The target is ribonuclease H from Caldisericum exile, an enzyme that cleaves the RNA strand of RNA–DNA hybrids. The site of interest consists of a β-strand and a neighbouring helical surface.

Target sequence: MLEIYTDGASRGNPGEAAISFIFVKNNKIIYVSSEYIGIATNNLAEYLAIIKSLEEAKKRESKSVKLYSDSLLAISQINGKYKIKSKDLLPLYEKIKNLINDFENLIFEHISRESKYTKIADYMCTLILGPK

The starting design is a minibinder of 66 residues: KKKKLDVIFENVENPENPKVLIKALAPFVEEGLKKAKKGKIKVTLPVPSKEFKKELKKQEKILEEQ

Structure prediction before any mutation:
Amino acid sequence: MLEIYTDGASRGNPGEAAISFIFVKNNKIIYVSSEYIGIATNNLAEYLAIIKSLEEAKKRESKSVKLYSDSLLAISQINGKYKIKSKDLLPLYEKIKNLINDFENLIFEHISRESKYTKIADYMCTLILGPK
Amino acid sequence: KKKKLDVIFENVENPENPKVLIKALAPFVEEGLKKAKKGKIKVTLPVPSKEFKKELKKQEKILEEQ
């Protein structure tokens, strides 16, 4: 099973933004990516981080994935606990829902920002955006 | 400028302290960025396990001395 840890960061809301994600397999980091995404809100960055990580997992032909995000809002919306009304987020939400069909098993779980891999994802965003 | 950093690990054990991992990655990231040429850049970093393990042990020792 592939584990994914994502982070989206913005220097303002909206502001200069980056995404990062970490692939973990057998308790080892196997891949890390970080990318500047331009001006975005925090929520948009969090959604894009999830999308980009799932697209990469699809390219690698991962069938069983557990994805962790410290965005309670994004995880709750994706899992059907909260309704999504934002015009900016709705297309990203729909893309995630379609991406689910590309996996045999895909689980989305909220995790503390204090977790080890989430801290590393945050650092990778800082490499792109510069110090806070 | 658009930046992207991709780091590929060679099955190196992860340290318990994420600060150690982050500091050990820094010189490899810096070297990769020096090889980058223009704004819309994708940088892919193969992190060789021997050199990375040496840097991990160095950073662990520095942390212990604090």

All structures and outcomes here come from computed predictions of the interface, and no affinity has been measured. Each trial changes the binder and is compared with the running best, initially the starting design.

## Trial 1

K3V and V7Q, both in the binder's first strand, lower predicted affinity. One replaces a charged side chain with a branched hydrophobic one, and the other makes a hydrophobic position polar. Neither design is placed reliably on the target, so contacts cannot explain the decline.

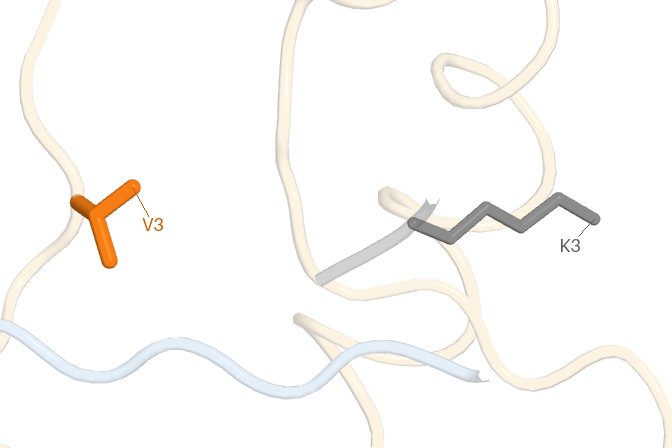
K3V is shown with the old side chain gray and the new one orange; target residues, blue in these close-ups, are too distant to appear here. Here and below, any dashes link polar atoms that lie close in one sampled model; the text counts only contacts that most of the models share.

## Trial 2

With K2N near the N-terminus and I8F and F9G in the first strand, the design is expected to be a weaker binder. Its position on the target remains uncertain. Glycine generally destabilizes strands, which may contribute, but the changes are not tested separately.

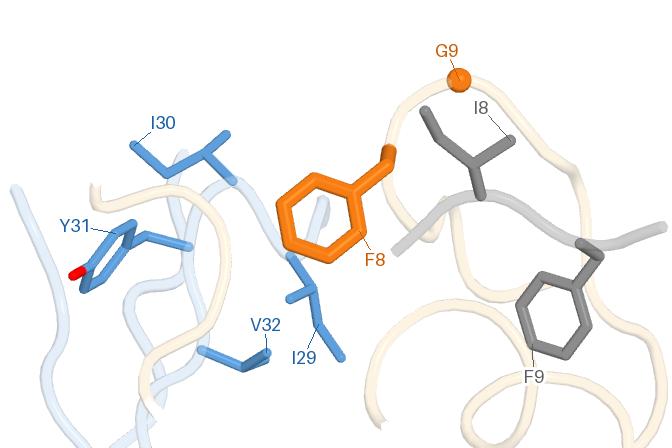
I8F and F9G are shown with target I29, I30, Y31 and V32.

## Trial 3

The loop changes K1D and E16L, combined with L5P in the first strand, give lower predicted affinity. There are no dependable contacts to compare, although proline lacks a backbone NH and could disrupt strand pairing.

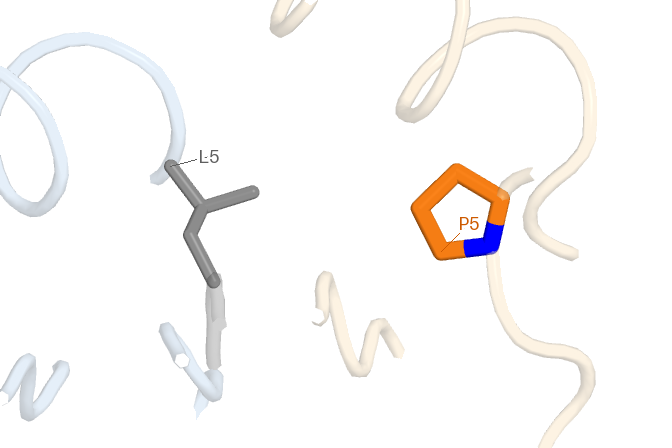
L5P is shown with no target residue near enough to draw.

## Trial 4

K2R near the N-terminus, F9V in the first strand and V29L in the first helix leave predicted affinity about the same. Each preserves the charged or hydrophobic character of its position, and no clear binding mode emerges. The changes are not kept.

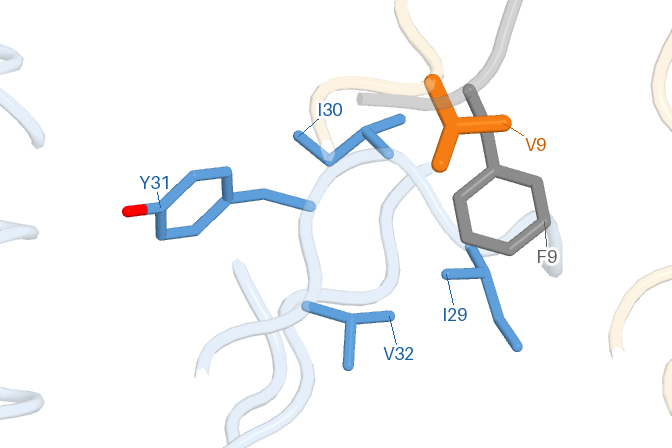
F9V is shown beside target I29, I30, Y31 and V32.

## Trial 5

K3S alone makes essentially no difference to predicted affinity. Whether this strand position holds a long, charged side chain or a small, polar one, the binder's placement is unresolved. The starting design remains the running best.

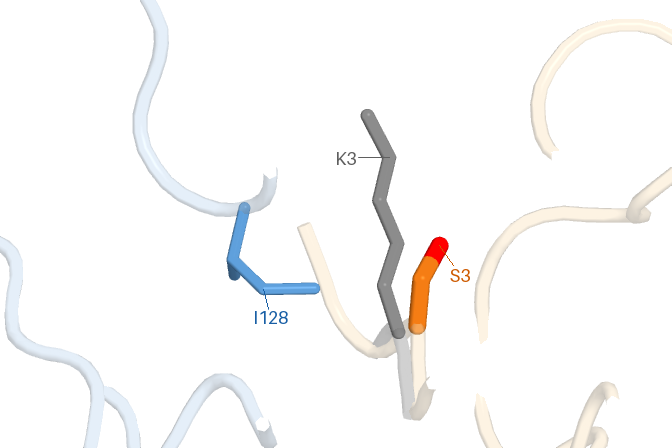
K3S is shown with target I128.

## Trial 6

E13D in a loop and P18L in the first helix are expected to weaken binding. They shorten an acidic side chain and remove a backbone constraint, but without a reliable model of either complex the cause is unclear.

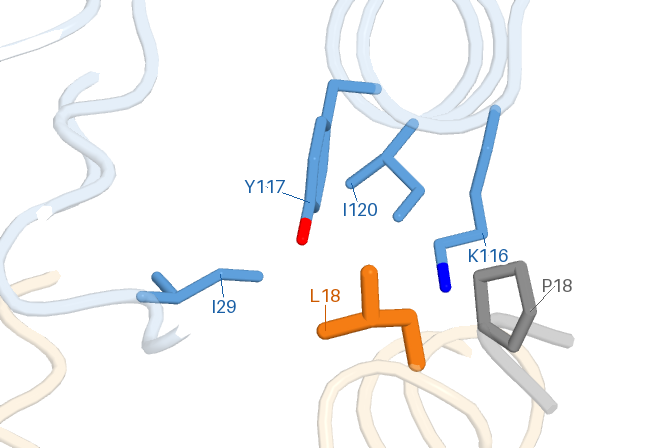
P18L is shown with target I29, K116, Y117 and I120.

## Trial 7

After E13V in the loop and V29G in the first helix, predicted affinity is lower. Glycine removes a hydrophobic side chain and may loosen the helix, although no trustworthy contacts are available to support this reading.

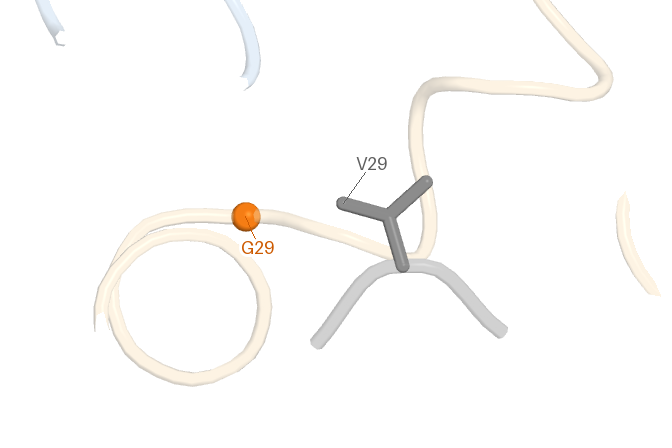
V29G is shown with no target residue in drawing range.

## Trial 8

K3I in the first strand, N14Q in the loop and I22M in the first helix raise predicted affinity, and this design becomes the running best. The binder now has a defined position on the target.

Binder I3 forms a backbone hydrogen bond with the backbone of target Y36, as paired strands do. Binder Q14 rests against target I29 and hydrogen-bonds to its backbone, while binder M22 lies against target I120 and Y123. Isoleucine favors strands, glutamine reaches farther than asparagine, and flexible methionine adapts to hydrophobic surfaces. Any of these could help, but none is isolated.

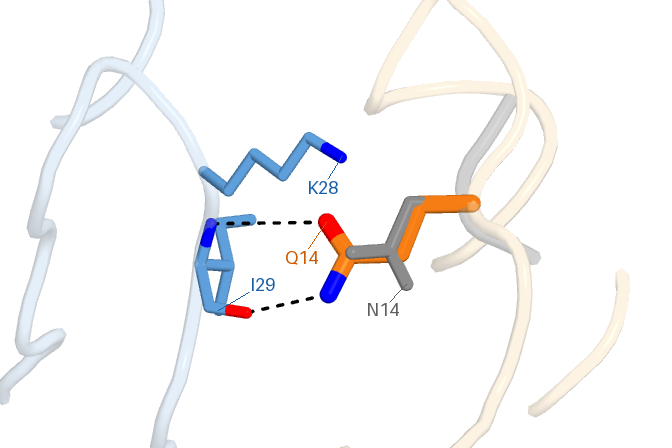
N14Q is shown beside target K28 and I29.

## Trial 9

Adding N11D in the loop and K19D in the first helix yields what is expected to be a stronger binder. Both changes are carried forward.

Neither original residue has a persistent target contact. Binder D11 now forms a salt bridge with target K28, whereas binder D19 only grazes target K119. Elsewhere, binder F9 gains a backbone hydrogen bond with target I30, and binder E16 a salt bridge with target K116. The added negative charge plausibly suits these lysines, although the share due to each change is unknown.

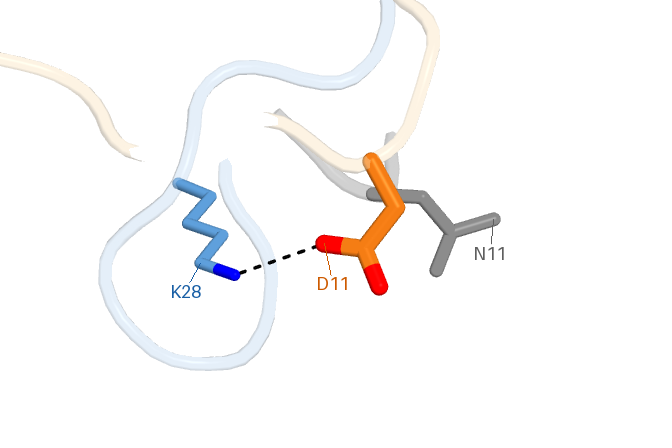
N11D is shown beside target K28.

## Trial 10

K4E, in the first strand, makes predicted affinity much lower. Binder K4 lies against target E35, whereas E4 loses that contact and only brushes target S34. A new contact between binder L5 and target M124 does not compensate. This single change probably replaces a favorable pairing of charges with repulsion, suggesting that the value of an acidic residue depends on its neighbours.

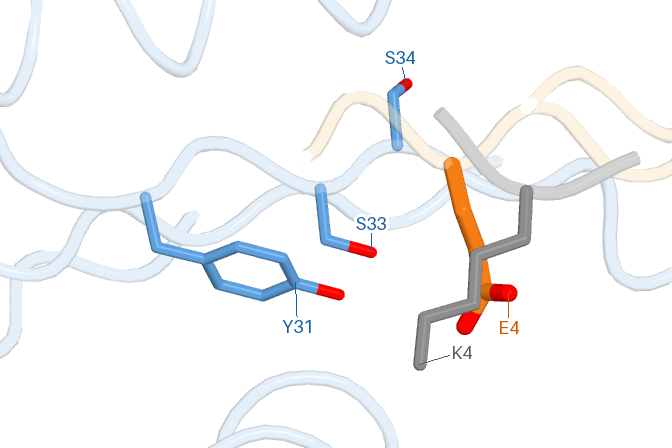
K4E is shown with target Y31, S33 and S34.

## Trial 11

With K1E at the N-terminus, F9Y in the first strand and M22Y in the first helix, the design is expected to be a far weaker binder. It no longer has a reliable position on the target.

In the running best, binder K1 has only a marginal contact with target Y36, but binder F9 sits against target I29 and I30, and binder M22 against target I120 and Y123. Tyrosine's hydroxyl or bulk may fit these hydrophobic patches poorly, though K1E cannot be excluded.

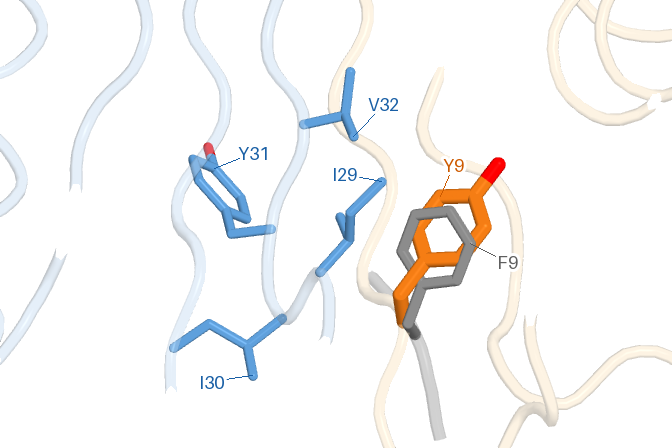
F9Y is shown with target I29, I30, Y31 and V32.

## Trial 12

L5K and D6S in the first strand, together with M22K in the first helix, lower predicted affinity sharply. Binder position 5 loses its backbone hydrogen bond with target S34, and position 6 its hydrogen bonds to target Y31 and S33. Binder K22 still meets target I120 and Y123, but brings a charge to a largely nonpolar surface.

Binder F9 also loses its hydrogen bond to target I30, D11 its salt bridge to target K28, and L33 its contact with target L127. These scattered losses suggest that the combination loosens the interface broadly.

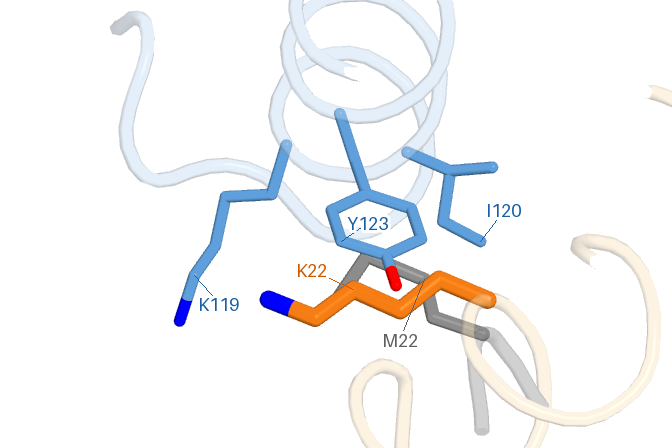
M22K is shown with target K119, I120 and Y123.

## Trial 13

The loop changes K1I and P15Y, with L21F in the first helix, reduce predicted affinity. All three keep their partners: binder I1 skims target Y36, the Y15 backbone hydrogen-bonds to target K116, and F21 contacts target I29 and I120. However, binder Q14 loses its contacts with target K28 and I29, including the hydrogen bond. The larger rings or the loss of proline's rigidity may shift the loop.

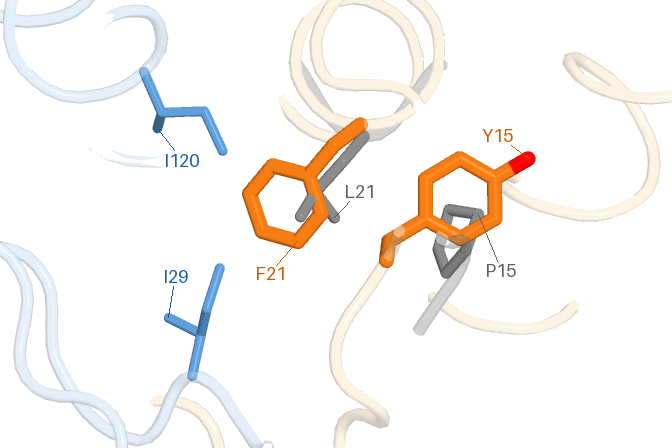
L21F and P15Y are shown with target I29 and I120.

## Trial 14

Combining D6S in the first strand, Q14V in the loop and V29F in the first helix is expected to give a weaker binder. Binder S6 retains the hydrogen bonds to target Y31 and S33, so serine alone need not cause the losses seen in trial 12. Binder F29 adds target V32 to its contacts with target M124 and L127.

Binder V14 gains contacts with target K116 and Y117, but its side chain cannot hydrogen-bond to target I29. Binder P15 and E16 also lose their polar links to target K116. The additional packing may not offset these losses.

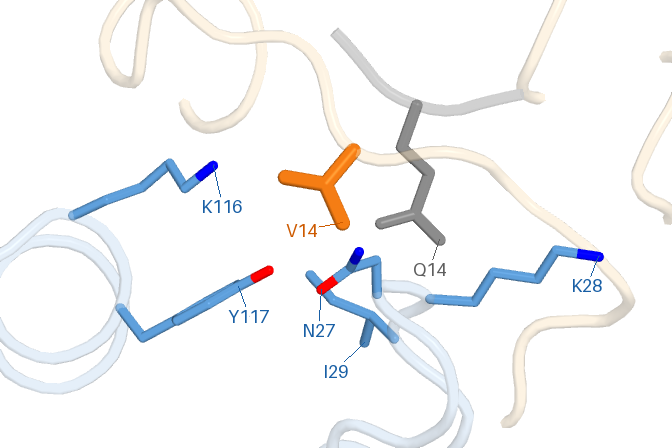
Q14V is shown with target N27, K28, I29, K116 and Y117.

## Trial 15

For L5F in the first strand, E16K in the loop and A26T in the first helix, predicted affinity is lower. Binder F5 keeps its backbone hydrogen bond and adds packing against target S34, M124, L127 and I128. Binder T26 hydrogen-bonds to target Y123, where alanine simply rested.

Binder K16, however, puts a like charge near target K116 and forfeits that salt bridge. Binder D11 loses its bridge to target K28, P15 its hydrogen bond to target K116, and L21 its contact with target I120. Disruption around the loop plausibly outweighs the gains.

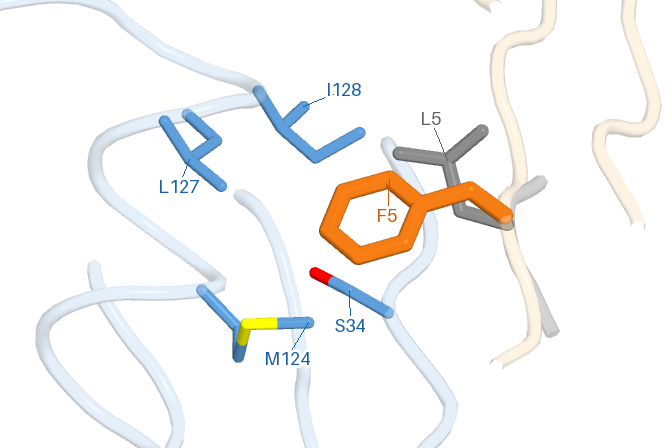
L5F is shown with target S34, M124, L127 and I128.

## Trial 16

P27V, in the first helix, makes predicted affinity much higher and is kept. Neither residue contacts the target consistently, so direct contacts do not explain the gain. Proline interrupts helical hydrogen bonding, and its removal may steady the helix that presents binder M22, A26 and V29.

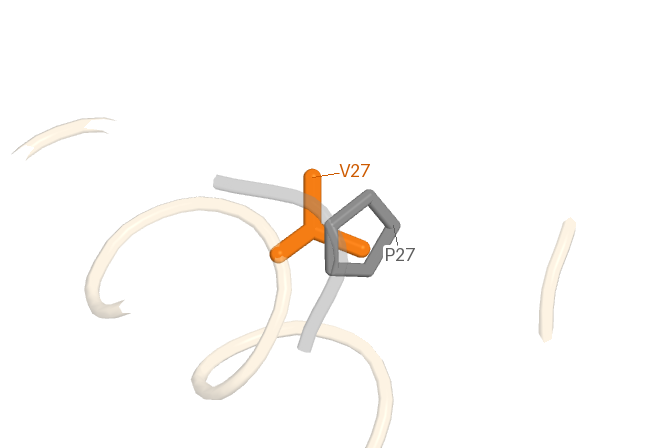
P27V is shown with no target residue close enough to include.

## Final design

The best design overall comes from trial 16 and carries K3I, N11D, N14Q, K19D, I22M and P27V. Its interface is modelled with confidence, and it is expected to be a far stronger binder than the starting design.

Final sequence: KKIKLDVIFEDVEQPENPDVLMKALAVFVEEGLKKAKKGKIKVTLPVPSKEFKKELKKQEKILEEQ

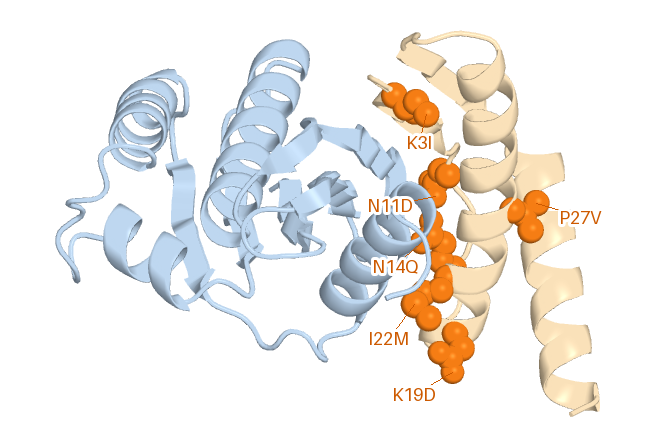
The final complex shows the target in pale blue and the binder in pale orange, with side chains that differ from the start as orange spheres.

## What the predictions favor

The predictions favor a binder strand that pairs with the target's strand, with binder I3, L5, V7 and F9 bonded backbone to backbone with target Y36, S34, V32 and I30, respectively. Binder position 4 suits lysine beside target E35, position 6 a small hydrogen-bonding side chain, and position 9 a hydrophobic ring.

In the binder's loop, acidic residues at 11 and 16 complement target K28 and K116, while glutamine at 14 reaches the backbone of target I29. The binder's helix is favored without proline at 27, presenting nonpolar L21, M22, A26, V29 and L33 to the surface formed by target I120, Y123, M124, L127 and I128.

The clearest change to avoid is glutamate at binder position 4. With less certainty, because they occur in combinations, the predictions also disfavor proline or glycine in the binder's strand, lysine or tyrosine at 22, and extra hydrophobic contact gained at the expense of the loop's hydrogen bonds and salt bridges.